Student: One leucine on a strand of this target touches both CDR1 and CDR2 of the starting nanobody. The target is the site-specific recombinase XerC from Mycobacteriales, possibly just one domain: MTASPAISDADRIAAAQAYIDALASHDASKVPFAPGCTRVEVGLKTGFSGNHLRRSLNRGMQYRVIRSVTAPEFTIDGDTVRARFDLSTKPSLAGRRVGAHIDETFLIPADDPAGRAQIHHIRANIRPFLTR

The nanobody, numbered sequentially rather than by an antibody scheme, starts as: QLQLVETGGGLVKPGGSLRLSCVVSGFTYSSYVDAWVRQAPGKELEWVSSIRSSDGSTYYEDSVKGRFTISTDNAKNTLYLQMSSLKPEDTAVYYCARGPDGGLFPISGHWGQGTQVTVSS

Computed backbone of the complex, before any changes:
């Protein structure tokens, strides 16, 4: 029998945390993307592979507007790790900053054949807000 | 510089129709997403609809599906929102936005100043 031990919830949360850290740091070198990883946000496909997502986080102008992210609240449901957090961006309109409430799910199977937590799919719900 | 200007807001009765326009001028991305986002009194911003420039694919918030239609006229560099069967809960300031295709839209983009839509008897 060649079944691997189940990957811990802590390791799966750490994989999701690594992605969220990269949003602000712009260094996705340690994010454990599966090679075929895809991403959608609000029904729009925005990530086509692990390599594409890594390049996007490292170099994408869209991520350069991010000033900070808050500590995520994680929950786990089956193969899915769900994260809720906020992000803030540079001020843009009459001194008001645009931020977002992020509700993001990560497909990170406990039985990944690689024997480690990898991100296979990301689904993001992004709700913008204005601050004072 | 990329600028967006919304027009077409106003007062309308429940069940009525209204068409919002957003004229985009200045620099623009080679591949982008356009969106309408609204803020009702005392509420947070709510994503209403979006359209991707590369393939025309659209998204609608559940509460507006079947009632609102997003479209573009590329010759005029203009984004539209056709609103029908309007309800009092559609009362809001409506913003248009354009941003780069590839993530974090609409917060990664440029926004207009907004236009008021009021649905009231």
């Amino acid at each position: 029998m060649t079944a691997s031990p189940a990957i811990s919830d802590a390791d799966r949360i750490a994989a999701a945390q690594a992605y969220i850290d990269a949003l602000a740091s712009h260094d996705a070198s340690k994010v454990p993307f599966a090679p075929g990883c895809t991403r959608v946000e609000v029904g729009l496909k925005t990530g086509f592979s692990g390599n594409h997502l890594r390049r996007s986080l490292n170099r994408g102008m869209q991520y350069r507007v991010i000033r900070s992210v808050t500590a995520p609240e994680f929950t786990i449901d089956g193969d899915t790790v769900r994260a809720r957090f906020d992000l803030s961006t540079k001020p843009s309109l009459a001194g008001r900053r645009v931020g977002a409430h992020i509700d993001e799910t990560f497909l990170i199977p406990a039985d990944d054949p690689a024997g480690r937590a990898q991100i296979h799919h990301i689904r993001a719900n992004i709700r913008p807000f204005l601050t004072r | 510089q990329l600028q967006l200007v919304e027009t077409g807001g106003g007062l309308v009765k429940p069940g009525g129709s209204l068409r919002l326009s957003c004229v985009v001028s200045g620099f623009t991305y080679s591949s982008y997403v356009d969106a309408w986002v609204r803020q009702a009194p005392g509420k947070e911003l709510e994503w209403v609809s979006s359209i991707r420039s590369s393939d025309g694919s659209t998204y609608y918030e559940d509460s507006v599906k079947g009632r609102f239609t997003i479209s573009t006229d590329n010759a005029k560099n203009t984004l539209y929102l056709q609103m029908s069967s309007l309800k009092p809960e559609d009362t809001a300031v409506y913003y248009c936005a354009r941003g780069p295709d590839g993530g974090l839209f609409p917060i990664s983009g440029h926004w207009g100043q907004g236009t008021q839509v009021t649905v009231s008897s």

How are replacements judged?

Tutor: Each candidate is compared with the template, the best design so far. Structures and outcomes alike are computed, and none is confirmed by experiment.

Student: Take G99T+F105T in CDR3. Binder G99 has no steady contact, while the F105 backbone hydrogen-bonds to target E41.

Tutor: That is a predicted gain, and it becomes the template. T105 keeps the bond, T99 has no steady partner, and binder G102 adds a backbone bond to target Y63. Neither replacement can be credited separately.

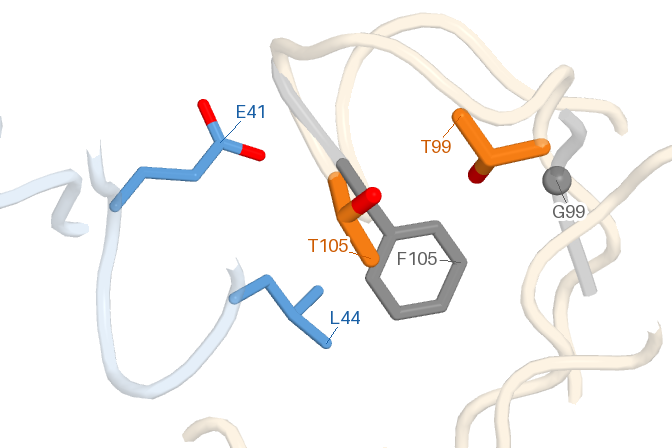
G99T+F105T near target E41 and L44, with old side chains gray, new ones orange and target residues blue. In every panel, a dashed line is a polar contact in that particular model; the text follows the consensus of the predictions, so the two can differ.

Student: What about I107N? The isoleucine rests against target L87, V98, A100, I126 and P128.

Tutor: The modelled interaction gets far weaker, and no reliable pose emerges. A polar amide probably suits this hydrophobic patch poorly.

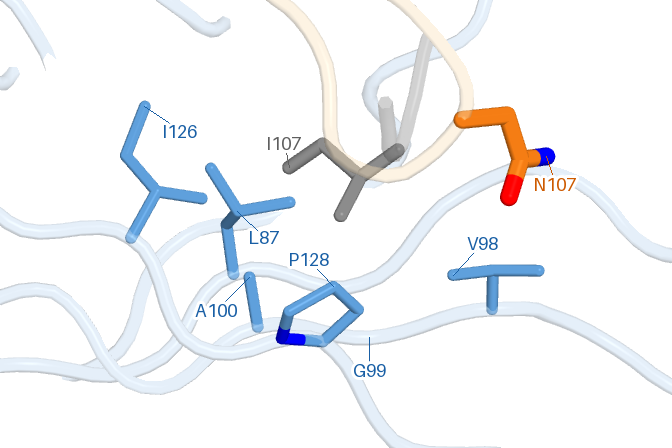
I107N amid target L87, V98, I126 and P128.

Student: And P100Y+G102D? The proline touches target Q62, and the glycine backbone bonds to Q62 and Y63.

Tutor: The pair is computed to be unfavorable. Y100 moves to target M61, and D102 touches Q62 without those bonds. The loop may sit differently, through either replacement.

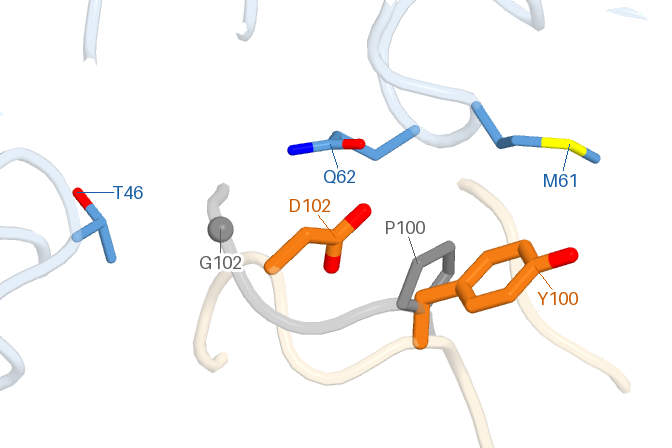
P100Y+G102D beside target T46, M61 and Q62.

Student: G102T+I107L changes that same glycine and the isoleucine on the hydrophobic patch. What happens?

Tutor: It gives a predicted loss. L107 reaches the same residues, and T102 keeps the backbone bonds while adding a hydrogen bond to target Q62, so the contacts don't explain it.

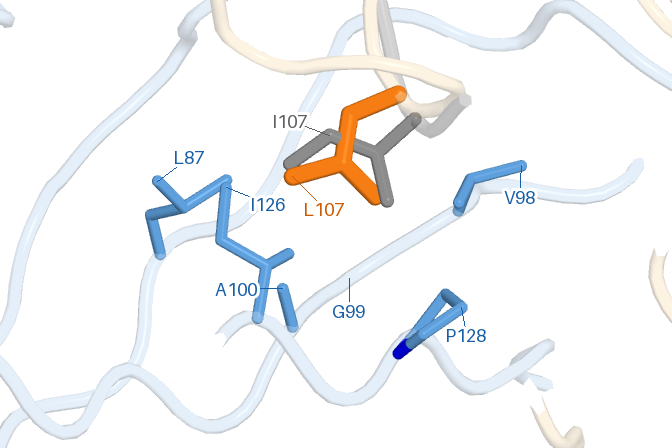
I107L amid target L87, V98, I126 and P128.

Student: In L104W+T105P, both old residues bond through their backbones to target E41, and the leucine also touches Y63 and I66.

Tutor: This candidate is expected to be a weaker binder. W104 lies against target V42, L44 and I126, and the E41 bonds vanish. Proline lacks a backbone NH, which may contribute.

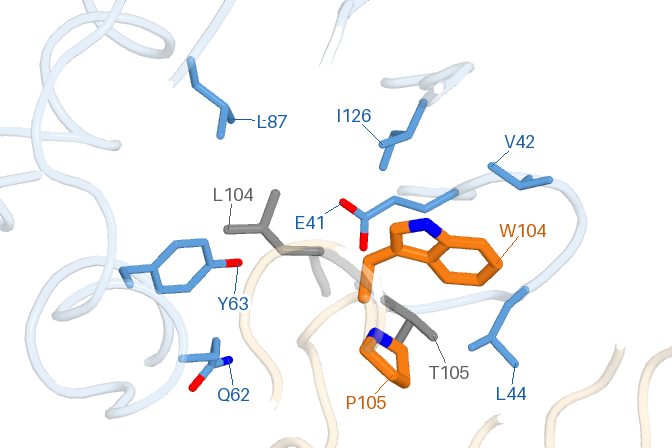
L104W+T105P near target E41, V42, L44 and I126.

Student: How about G102D+T105I? Both old residues use their backbones, glycine with target Q62 and Y63, threonine with E41.

Tutor: The modelled interaction gets stronger, and both are carried forward. D102 adds hydrogen bonds to target S56 and Q62, plus backbone bonds to R39 and S56. I105 keeps its bond and packs against target E41, V42 and L44. Each probably matches its surroundings, one polar and one largely hydrophobic.

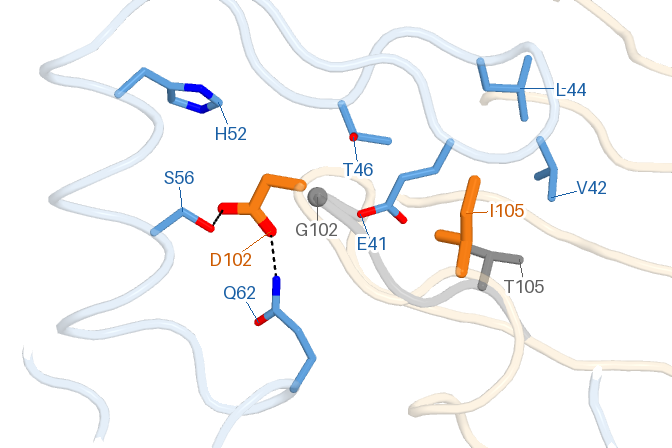
G102D+T105I with target E41, V42, L44, S56 and Q62.

Student: Then D101G+D102E? Binder D101 only grazes target K45 and T46, while D102 holds that polar network.

Tutor: This is predicted to be harmful. The pose shifts, E102 loses the network, and G101 just brushes target Q62. Glutamate may be too long, or glycine may loosen the loop.

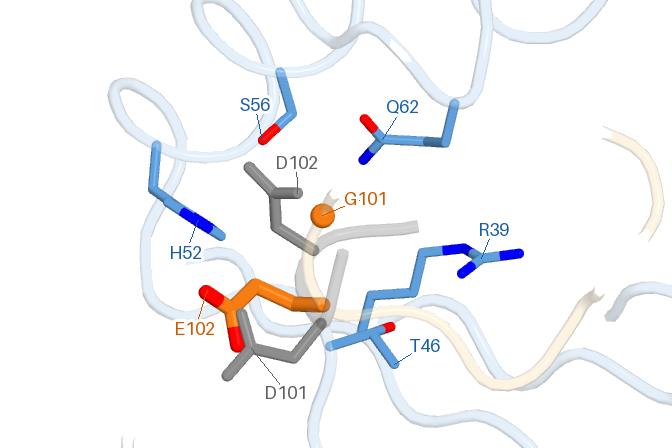
D101G+D102E near target R39, H52, S56 and Q62.

Student: In CDR2, what does R52Q+S57I do? The arginine bonds to the backbone of target K45, and the serine skims L44.

Tutor: It brings a large predicted loss and a shifted pose. Q52 only skims target L44, and I57 finds no steady partner. The arginine's bond may help position the binder, though it isn't tested alone.

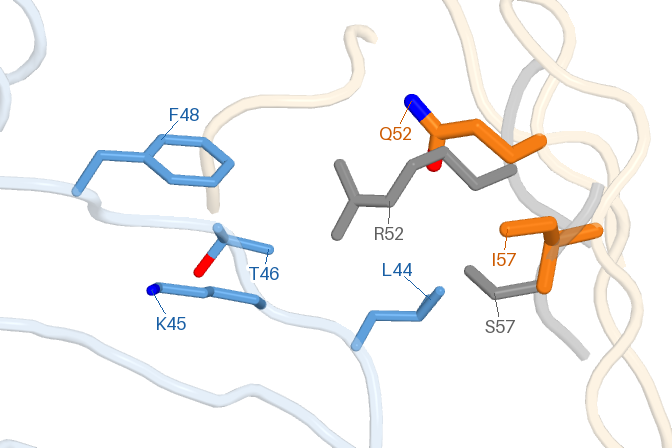
R52Q+S57I beside target L44, K45 and T46.

Student: And P100M+G103Y? The proline touches target Q62, and the glycine lies lightly against R39, E41, T46, Q62 and Y63.

Tutor: That is computed to be highly unfavorable, with no dependable pose. A tyrosine may not fit in the glycine's enclosed space, and losing proline could also matter.

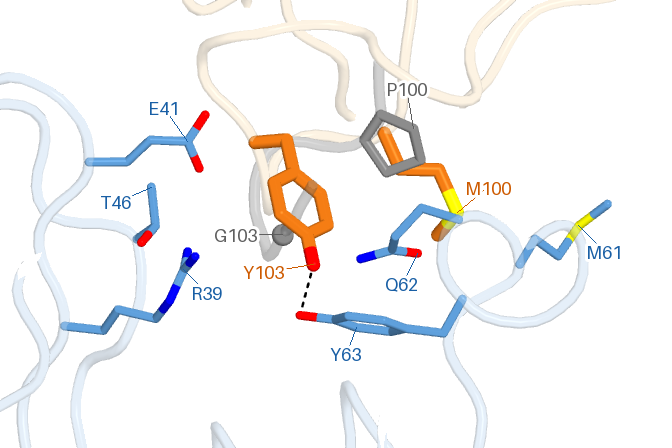
P100M+G103Y near target R39, E41, M61, Q62 and Y63.

Student: S50T+T58F replaces two residues at the fringe of target L44. Does it matter?

Tutor: It is predicted to be harmless but no real help, so the template stays. T50 settles against L44 and F58 has no steady contact. Extra contact need not bring a gain.

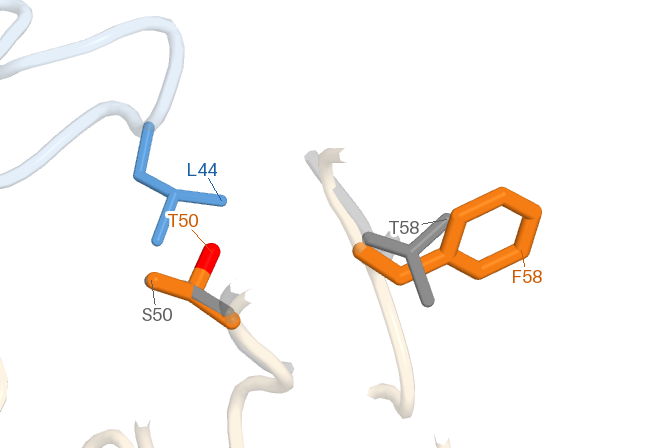
S50T+T58F around target L44.

Student: What of S50Q+I105V? That serine grazes target L44, while the isoleucine covers E41, V42 and L44.

Tutor: The modelled interaction gets weaker. Q50 makes only glancing contact, and V105 retains just target L44, losing the E41 bond. The shorter side chain may cover the strand less well.

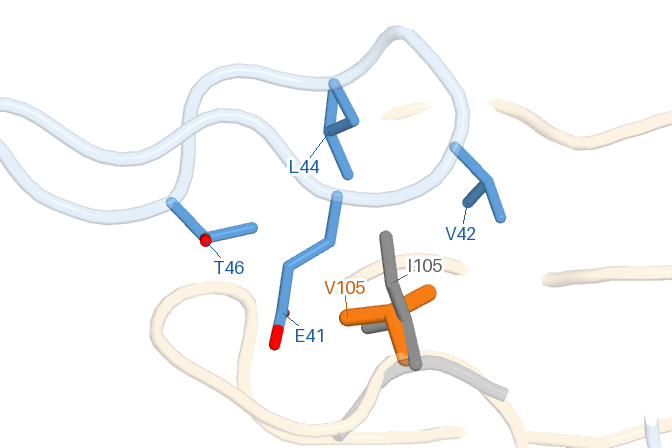
I105V against target E41, V42, L44 and T46.

Student: Consider D102T+L104Y. The aspartate holds the polar network; the leucine bonds to target E41 and touches Q62, Y63 and I66.

Tutor: This candidate is expected to be a much weaker binder. T102 bonds only to target Q62 and Y63. The tyrosine reaches target Y19, L23 and E104, but binder I105 and I107 lose some packing. Accommodating the ring may displace its neighbors.

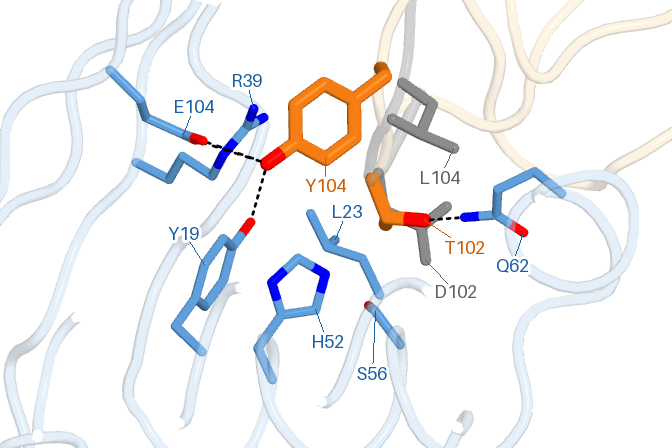
D102T+L104Y with target Y19, L23, S56, Q62 and E104.

Student: What about P106L alone? That proline has no steady target contact.

Tutor: It is predicted to be helpful and joins the template. L106 nestles against target V42 and I126, probably burying hydrophobic surface that proline leaves unused.

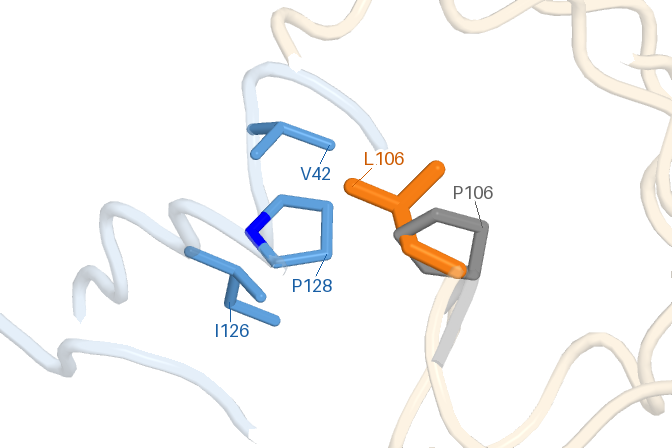
P106L beside target V42, I126 and P128.

Student: And P100Y+L104A? Both old residues touch target Q62, and the leucine also meets E41, Y63 and I66.

Tutor: The predicted loss is large. No trustworthy pose emerges, so there are no contacts to explain it.

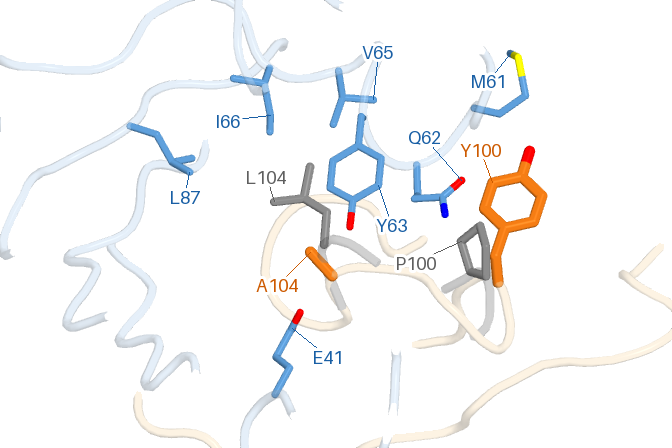
P100Y+L104A near target M61, Q62, Y63 and I66.

Student: Suppose it is Y29F+P100Y instead. Binder Y29, in CDR1, has no steady contact, and P100 rests on target Q62.

Tutor: That is computed to be unfavorable. F29 stays uninvolved, while Y100 touches target M61 and Q62. Every candidate replacing P100 fares worse, which suggests that its rigidity shapes CDR3, though none isolates it.

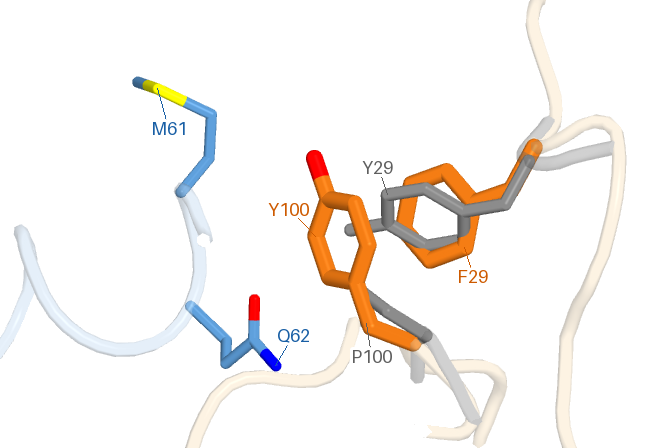
Y29F+P100Y with target M61 and Q62.

Student: What does L104A do by itself, trimming the side chain that meets target Q62, Y63 and I66?

Tutor: The modelled interaction gets much weaker. A104 keeps the backbone bond to target E41 but no longer reaches I66, probably leaving a hydrophobic gap in this pose.

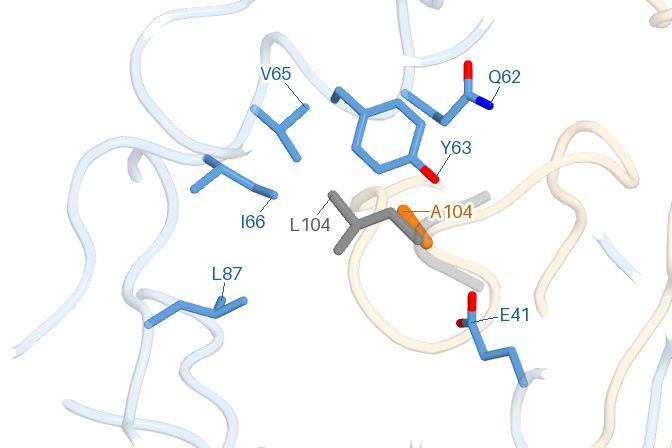
L104A near target E41, Q62, Y63 and I66.

Student: And G103A+L104Y? The glycine backbone now bonds to target Q62, next to that same leucine.

Tutor: The pair is predicted to be very harmful. A103 touches target Q62 and Y63 but loses the bond. The tyrosine again reaches target L23 and E104, giving up E41 and I66. Added bulk probably distorts this turn.

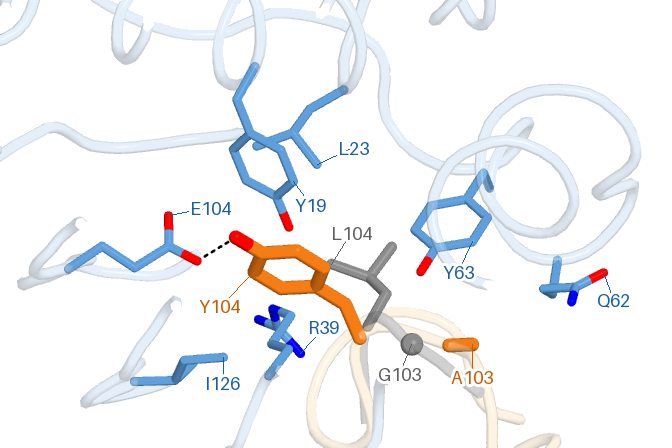
G103A+L104Y with target L23, Q62, Y63 and E104.

Student: How does L104A+S108F fare? The leucine meets target E41, Q62, Y63 and I66, and the serine touches Q62.

Tutor: It is a predicted gain and becomes the template. A104 now bonds through its backbone to target Q62 and Y63, and binder D102 bonds to target H52 and S56. Since L104A alone is a large predicted loss, S108F makes the difference here, yet F108 only brushes target V65 and P91. Its own contacts explain little, so the loop may be settling into an arrangement that suits alanine.

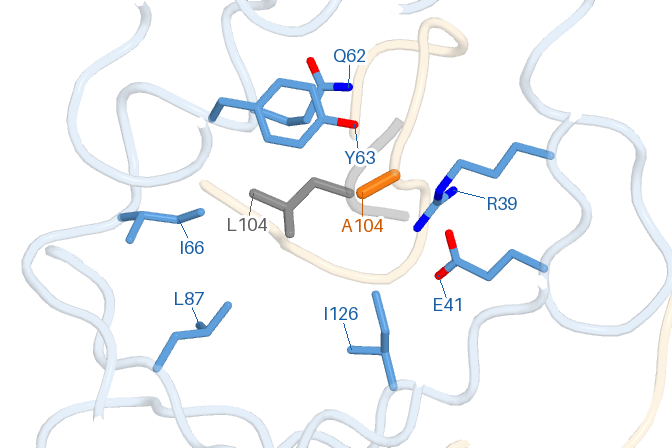
L104A amid target R39, E41, Q62, Y63 and I66.

Student: Which design comes out best overall?

Tutor: That one, which is expected to be a far stronger binder than the start and has a confidently modelled interface. It carries G99T+G102D+L104A+F105I+P106L+S108F: QLQLVETGGGLVKPGGSLRLSCVVSGFTYSSYVDAWVRQAPGKELEWVSSIRSSDGSTYYEDSVKGRFTISTDNAKNTLYLQMSSLKPEDTAVYYCARTPDDGAILIFGHWGQGTQVTVSS

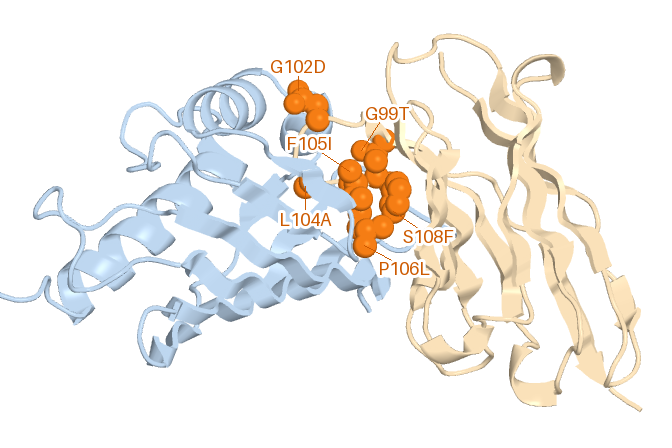
The final complex, with the target pale blue, the binder pale orange and side chains that differ from the start as orange spheres.

Student: So what does this target want from a binder?

Tutor: The predictions favor a CDR3 with a polar half and a hydrophobic half. Aspartate at binder position 102 hydrogen-bonds to target H52, S56 and Q62, though its gain appears alongside I105 and not alongside Y100. Aliphatic side chains at 105 to 107 cover target E41, L44, I66 and I126, with backbone bonds to E41. Around the loop, binder R52 holds the target K45 backbone, and framework L45 lies against target P128, F129 and L130.

They also favor keeping binder P100, G103 and R52, although that evidence comes from paired replacements. They disfavor asparagine at 107, and candidates with large aromatics at 103 or 104 or proline at 105. Position 104 depends on context: leucine is favored with S108, and alanine only together with F108.